Designing a minibinder against a haloarchaeal molybdopterin-binding protein

A tryptophan sits on a helix of our target, with a phenylalanine and a leucine close by and acidic, proline-bearing loops around them. The target is an oxidoreductase molybdopterin-binding domain-containing protein from Haloarculaceae, possibly just one domain of it. Every structure and effect we discuss is a computed prediction, judged at the binding interface, rather than a measurement.

Here is the target: MASQEPIVTVEGDSEVILADTPDARDRFEWQTREFTINCHSGRKIEGRWSGFPIAPVAEAAEFPPETTHLLMTADDGYRACVDAWFGLEGFVGFVCERLTVEGGDAYALRETPRFLAPEIDSSRTIRNLSTIEAIELQPDEEARDYEAGH

And here is our 70-residue starting binder: NLKKKLEKIVKKLFEKYKKKYGNDDFVEKLVEKIVKFFAKEVGFDIDKIKYPGFFKNYLRRLIYKLEKKQ

Predicted structure:
């Protein structure tokens, strides 16, 4: 029976494949971190996630020095674009260890791989993450220009 | 949040220094002033700001947006 293990492709000047495998855990800093998801309703959902911090992966993918943003794409084509400096404090969660919410709404919130970070809009903590790409926005471009069309 | 605090600091220093520096070096000189101001005001050594290259890219983008509004 074929494996259905999800991967995240991280693209800088080089490409890194990130997955919950022994090799990735040895190469990148597998750890467990807590994050708060701040919903538009004002609701706060605390979660405990295991996965990889983005910075070592970005180093391995050789993000160019002119990088301004991370462009993240979900497997359904949904995109989020975040400033690289804030995004490098982020995390790719492969396992949701705990959430403070129960029931049907919690199913979507537990979907992985998930981009997590402090200090960014919850709408950019995207689930079913497929790709992280280092990009350079021109001075007159906005992050939302790269999220348009979805 | 930190993002809004940084935006306020950038705007404050932009207004303070916008007539002091020449065009060719204004953005880079202002970035250096902001980094030094941020380190001093929040008690962090500049060497402890993570990813200083990407931090400076963020600051440059904020400054360019303010220049276009002038």
């Amino acid at each position: 029976m074929a494996s259905q293990e999800p991967i995240v492709t991280v693209e800088g000047d080089s490409e890194v494949i990130l997955a919950d495998t022994p090799d990735a855990r040895d190469r990148f800093e597998w750890q467990t971190r807590e994050f708060t998801i701040n919903c538009h309703s004002g609701r706060k959902i605390e979660g405990r996630w295991s996965g990889f911090p983005i910075a070592p992966v970005a180093e391995a993918a050789e993000f160019p020095p002119e990088t301004t943003h991370l462009l993240m794409t979900a497997d359904d084509g949904y995109r989020a674009c975040v400033d690289a400096w804030f995004g490098l404090e982020g995390f790719v969660g492969f396992v949701c260890e705990r959430l403070t919410v129960e029931g049907g709404d919690a199913y979507a919130l537990r979907e992985t791989p998930r981009f997590l970070a402090p200090e960014i809009d919850s709408s950019r903590t995207i689930r079913n993450l497929s790709t992280i790409e280092a990009i350079e926005l021109q001075p007159d471009e906005e992050a939302r220009d790269y999220e348009a069309g979805h | 949040n930190l993002k809004k605090k940084l935006e306020k600091i950038v705007k404050k220093l932009f207004e303070k220094y916008k007539k002091k520096y020449g065009n060719d070096d204004f953005v880079e000189k202002l970035v250096e002033k902001i980094v030094k101001f941020f380190a001093k005001e929040v008690g962090f050594d500049i060497d402890k700001i993570k990813y200083p290259g990407f931090f400076k890219n963020y600051l440059r983008r904020l400054i360019y947006k303010l220049e276009k509004k002038q």

That tryptophan is the target's Trp85. The binder meets it and the surrounding surface mainly with its third helix and the preceding loop, plus the beginning of its first helix. Swaps are always in the binder, and each variant is built on the best design so far, the incumbent, and compared with it.

We begin with p.Leu2Ala in the first helix and p.Arg61Tyr in the third, and the variant ranks far lower. No reliable pose emerges, so we can only look at what is taken away. Leu2 touches the target's Trp85. Arg61 lies along the target's Thr68, His69 and Leu137 and hydrogen-bonds to the backbone of Leu137, Gln138 and Glu141. A tyrosine probably cannot reproduce that spread of bonds, though either swap could contribute.

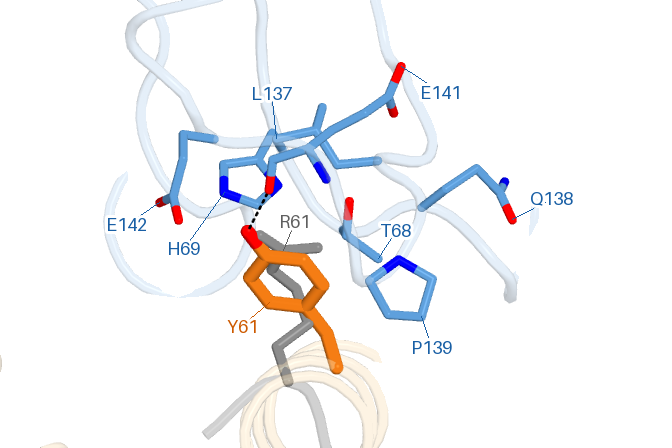
The swap p.Arg61Tyr near the target's His69, Leu137, Gln138 and Glu141, with the old side chain gray, the new one orange and target residues blue. Dashes in these pictures mark polar contacts in a single prediction; a bond that most other predictions lack is treated as absent in the text.

Next come p.Phe54Leu and p.Lys65Ile, both in the third helix, for a large predicted loss. Again the binder cannot be placed with confidence. The original Phe54 nestles among the target's Pro65, Thr67, Trp85 and Leu88, while Lys65 forms a salt bridge with the target's Glu142. We are giving up ring surface and a charge pair at once.

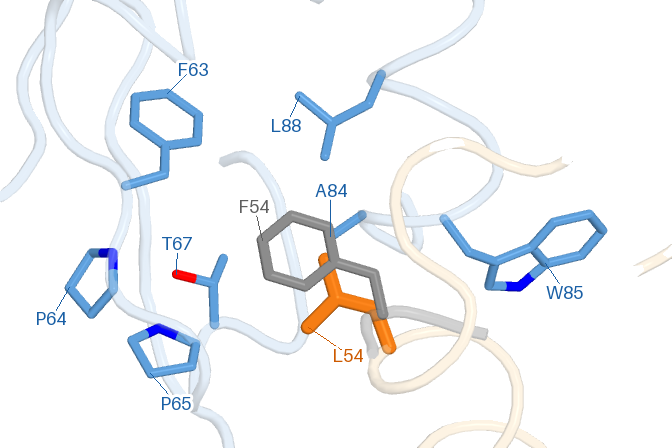
The swap p.Phe54Leu, with the target's Pro65, Thr67, Trp85 and Leu88.

Combining p.Leu2Asp with p.Phe54His is expected to hurt badly, and leaves the docking uncertain. Both swaps put polar groups where hydrophobic ones meet the target's Trp85. Histidine keeps a ring, but a smaller, more polar one may suit this patch poorly.

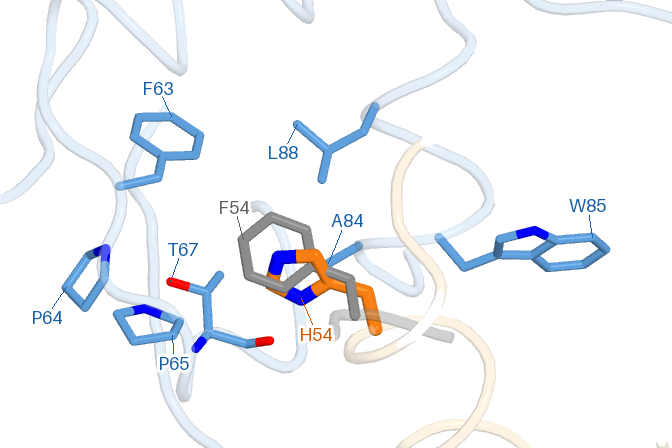
The swap p.Phe54His beside the target's Pro65, Thr67, Trp85 and Leu88.

Now take p.Tyr51Trp in the loop and p.Tyr64Phe in the third helix. This variant ranks lower. Tyr51 rests against the target's Ala55, Trp85 and Leu88; the tryptophan trades Trp85 for Glu59. Phe64 touches the target's Pro139 just as the tyrosine does. Elsewhere Phe54 gains the target's Pro64, but Lys50 loses its backbone hydrogen bond to Trp85, and Arg61 its bond to Leu137. The bulkier ring may be nudging the loop aside.

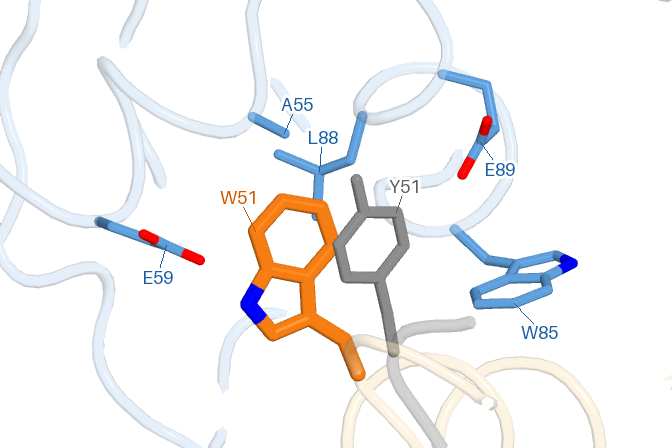
The swap p.Tyr51Trp, with the target's Ala55, Glu59, Trp85 and Leu88.

With p.Tyr51Phe and p.Phe54Ile, we get a predicted loss. Phe51 lies against the target's Ala55, Ala58, Glu59 and Leu88, and Ile54 against its Pro65, Thr67, Ala84 and Leu88. Notice that neither reaches Trp85 any longer. The binder's Leu2 and Lys50 let go of it too, and a new contact from Tyr58 apparently does not compensate.

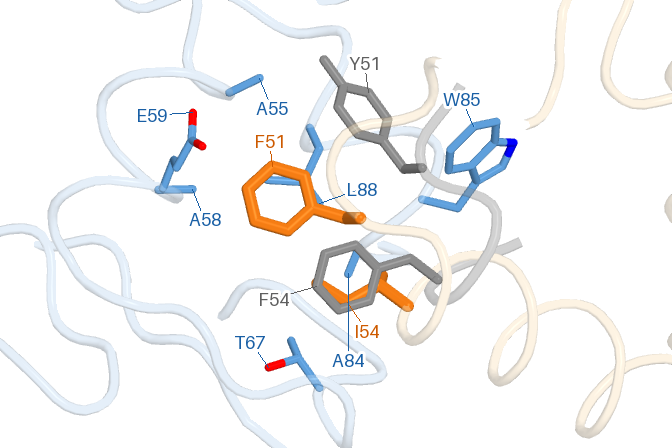
The swaps p.Phe54Ile and p.Tyr51Phe among the target's Ala55, Glu59, Thr67, Trp85 and Leu88.

The pair p.Phe54Tyr and p.Arg61Thr ranks much lower, with no trustworthy complex to inspect. Tyrosine brings a hydroxyl to a largely nonpolar hollow, and threonine is probably too short for the target backbone that arginine reaches. We cannot apportion the blame.

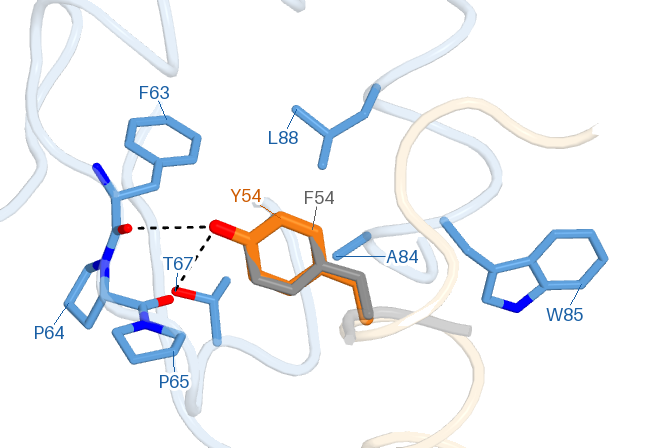
The swap p.Phe54Tyr, with the target's Phe63, Pro65, Trp85 and Leu88.

Then we have p.Leu2Gln with p.Lys68Arg, near the end of the third helix, and the variant ranks higher. Lys68 has no consistent partner, whereas Arg68 hydrogen-bonds to the backbone of the target's Pro139 and forms a salt bridge with Glu142. Arginine's broad charged tip can do both jobs at once, a plausible source of the gain. Gln2 leaves the target's Trp85 and only grazes Glu119. The binder's loop also resettles: Lys50 gives up its bond to Trp85 and pairs with the target's Glu59, whose backbone accepts a hydrogen bond from Tyr51. Both swaps go forward in the new incumbent.

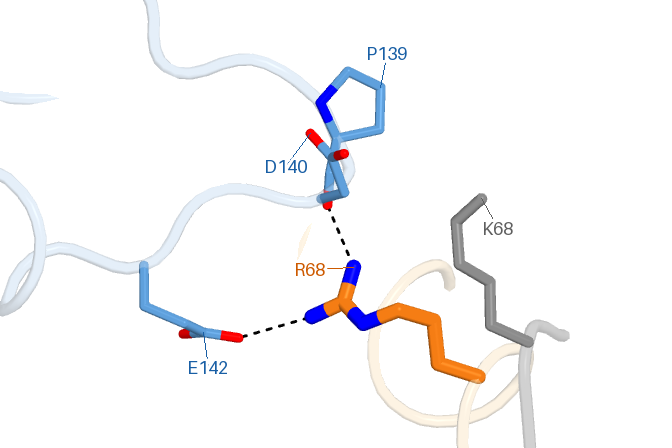
The swap p.Lys68Arg beside the target's Pro139, Asp140 and Glu142.

On that background, p.Tyr51Lys with p.Phe54Leu gives a large predicted loss. Lys51 loses the tyrosine's hold on the target's Glu59 and Leu88 and merely brushes Trp85. Leu54 keeps the target's Thr67, Ala84 and Leu88 but misses Phe63, Pro65 and Trp85, which suggests it underfills the hollow. The salt bridge from Lys50 goes as well.

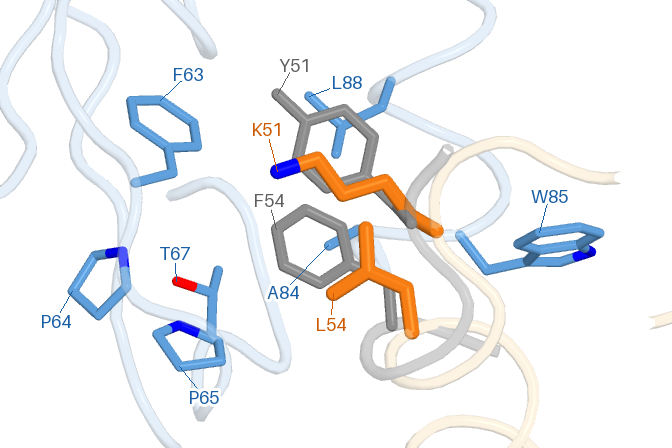
The swaps p.Phe54Leu and p.Tyr51Lys, with the target's Phe63, Pro65, Trp85 and Leu88.

Within the loop, p.Lys50Leu plus p.Tyr51Lys is expected to hurt a great deal. Leu50 touches the target's Leu88 but cannot form the salt bridge to Glu59, and Lys51 finds no lasting partner. Moving the positive charge along by one residue does not restore the pairing here.

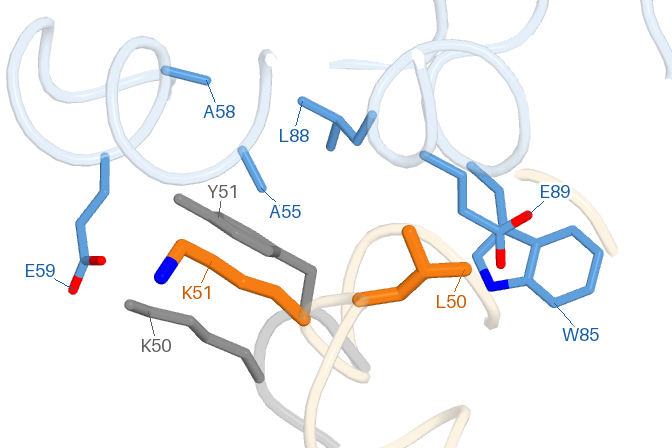
The swaps p.Tyr51Lys and p.Lys50Leu near the target's Glu59, Trp85 and Leu88.

Back in the third helix, p.Phe55Leu with p.Tyr58Leu ranks lower. The leucines keep the partners of the rings they replace: the target's Trp85 for position 55, and its Asp83 and Phe86 for position 58. Around them some contacts appear, while Ile49 leaves Trp85 and Lys50 loses its salt bridge to Glu59. The contacts give no clear explanation, though flat rings may cover this aromatic surface better.

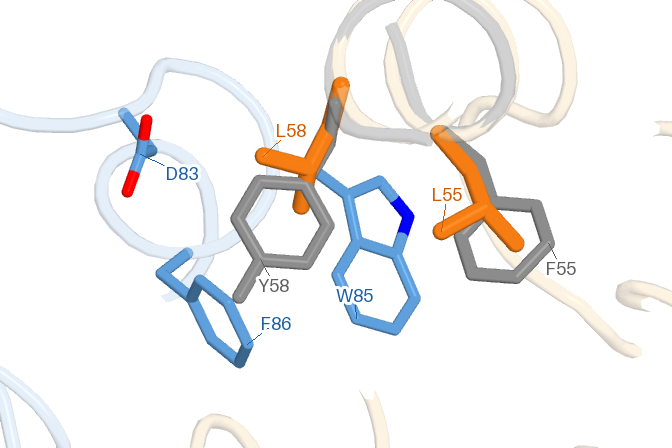
The swaps p.Tyr58Leu and p.Phe55Leu, with the target's Asp83, Trp85 and Phe86.

For p.Phe55Pro and p.Arg68Met, the predicted loss is large. Pro55 still touches the target's Trp85, but proline lacks the backbone hydrogen that helices use, and neighbouring Phe54 slips off the target's Pro65. Met68 leans on the target's Asp140, without arginine's bonds to Pro139 and Glu142. Either change could be costly.

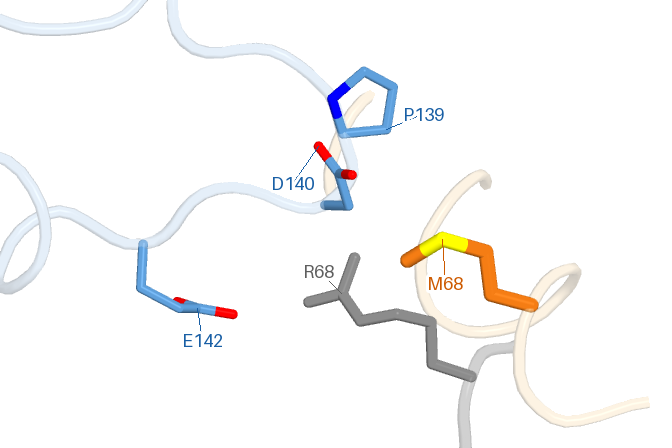
The swap p.Arg68Met beside the target's Pro139, Asp140 and Glu142.

The variant with p.Ile49Leu in the loop and p.Arg61His ranks far lower and has no dependable pose. Ile49 touches the target's Trp85, and leucine is a mild substitute. Suspicion falls more on histidine, which is shorter than arginine, usually uncharged, and unlikely to bridge the backbone of the target's Gln138 and Glu141.

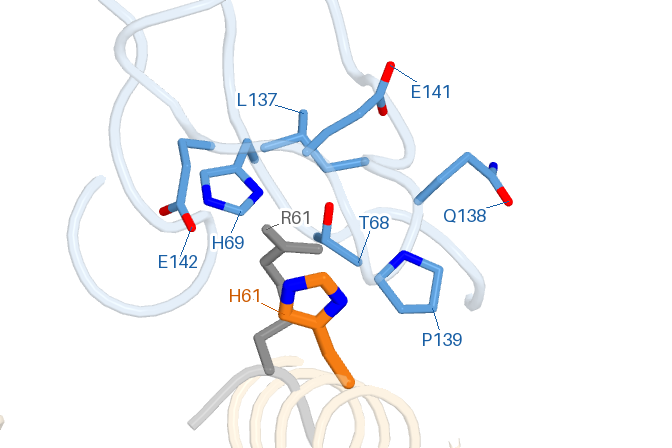
The swap p.Arg61His, with the target's His69, Leu137, Gln138 and Glu141.

In the first helix, p.Lys3Arg with p.Leu13Phe is expected to help. Lys3 simply rests on the target's Phe86. Arg3 keeps that contact, adds a salt bridge to Asp83, and hydrogen-bonds with Glu119, involving backbone atoms on both sides. Position 13 has no stable contact with the target before or after. Arginine is thus the likelier contributor, although phenylalanine could act through the binder's own fold. This variant becomes the incumbent, with both swaps.

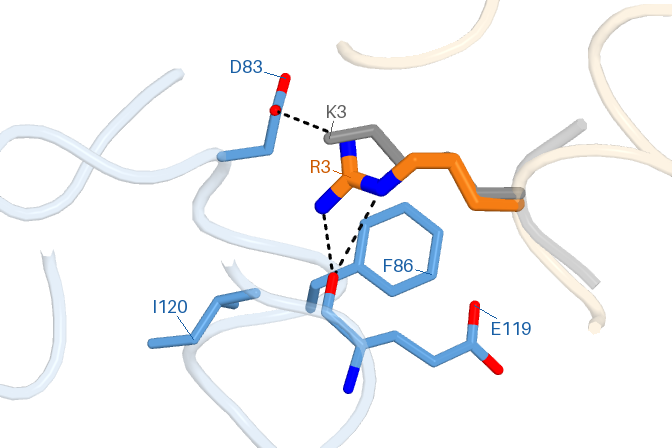
The swap p.Lys3Arg among the target's Asp83, Phe86, Glu119 and Ile120.

We now revisit p.Tyr51Lys and p.Phe54Leu on this incumbent, and the variant ranks lower. Lys51 again only skims the target's Trp85, Leu54 retains just Thr67 and Leu88, and Lys50 parts from Glu59. The same pair thus gives a predicted loss on two backgrounds, with much the same contacts missing.

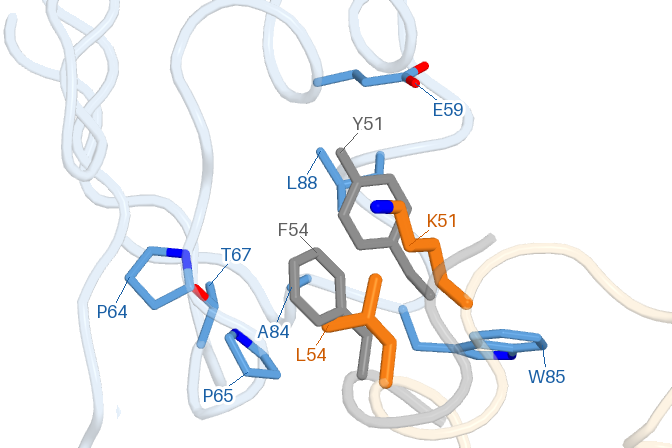
The swaps p.Phe54Leu and p.Tyr51Lys near the target's Glu59, Thr67, Trp85 and Leu88.

Pairing p.Asp25Asn in the second helix with p.Phe54Leu produces a large predicted loss, and no convincing placement. Asp25 has no regular contact with the target, so this points toward the missing Phe54 ring, although an indirect effect of the asparagine remains possible.

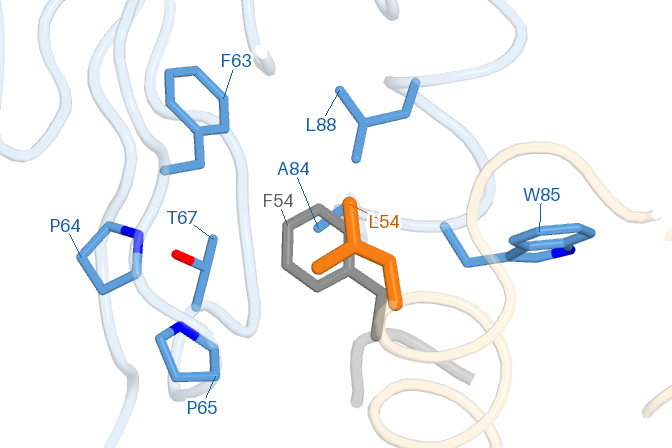
The swap p.Phe54Leu, with the target's Phe63, Pro65, Ala84, Trp85 and Leu88.

Together, p.Gln2Asp and p.Tyr58Phe are expected to hurt considerably. In the incumbent, Gln2's backbone hydrogen-bonds to the target's Glu119. Asp2 makes no steady contact, and Arg3 loses its bonds to Glu119 too, perhaps because like charges push this end of the helix away. Phe58 keeps the target's Asp83 and Phe86 but loses Trp85, so the missing hydroxyl may also matter.

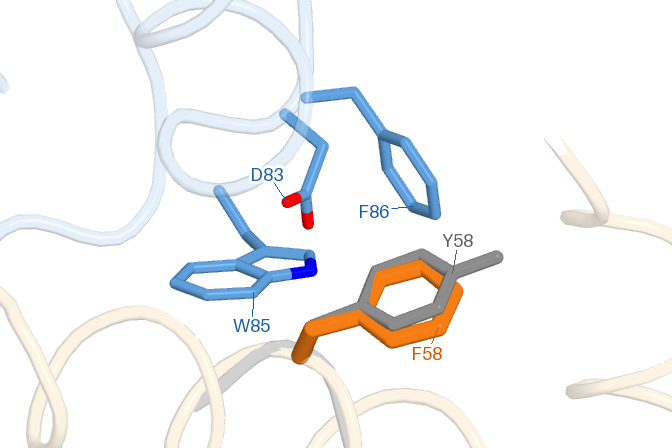
The swap p.Tyr58Phe beside the target's Asp83, Trp85 and Phe86.

With p.Phe54Leu and p.Arg61Gly, the variant ranks far lower, and its position on the target is unresolved. Leucine shrinks the side chain next to the target's Trp85. Glycine removes the one that reaches His69, Leu137, Gln138 and Glu141, and may loosen the helix besides.

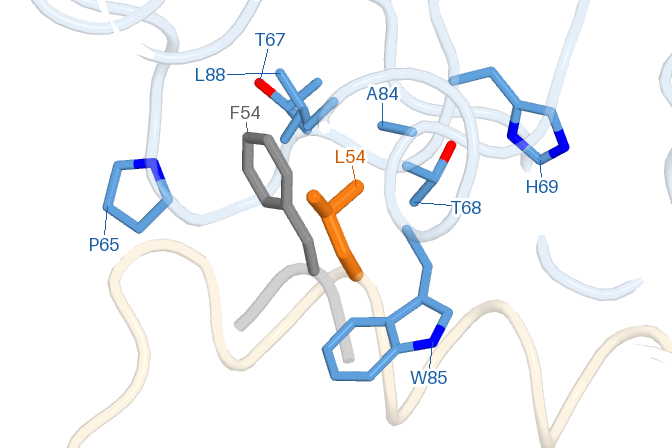
The swap p.Phe54Leu, with the target's Pro65, Thr67, His69, Trp85 and Leu88.

The best design overall therefore carries p.Leu2Gln, p.Lys3Arg, p.Leu13Phe and p.Lys68Arg. It ranks higher than the start, and its interface is predicted with confidence.

Its sequence is: NQRKKLEKIVKKFFEKYKKKYGNDDFVEKLVEKIVKFFAKEVGFDIDKIKYPGFFKNYLRRLIYKLERKQ

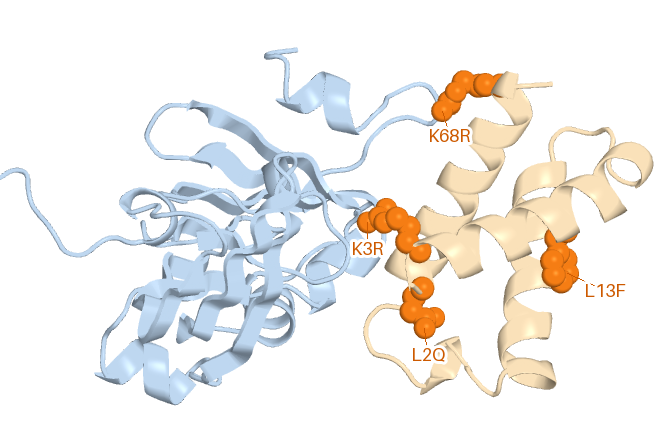
The whole final complex, with the target pale blue, the binder pale orange and side chains that differ from the start as orange spheres.

So what does this target want? The predictions favor a hydrophobic centre around its Trp85, Phe86 and Leu88, supplied by the binder's Phe54, Phe55 and Tyr58, with Phe44 and Ile49 alongside. They favor Lys50 and Tyr51 facing the target's Glu59, and retain Asn57 bonding to the backbone of its Glu66 and Thr67, and Tyr64 against its Pro139. At the acidic edges they favor arginines: Arg3 for the target's Asp83 and Glu119, Arg61 for the backbone of Gln138 and Glu141, and Arg68 for Pro139 and Glu142.

They argue most consistently against replacing the binder's Phe54, Arg61 or Tyr51, and also against aspartate at position 2, proline at 55, and exchanging the rings at 55 and 58 for leucines. Since the swaps all come in pairs, each of these preferences is an inference.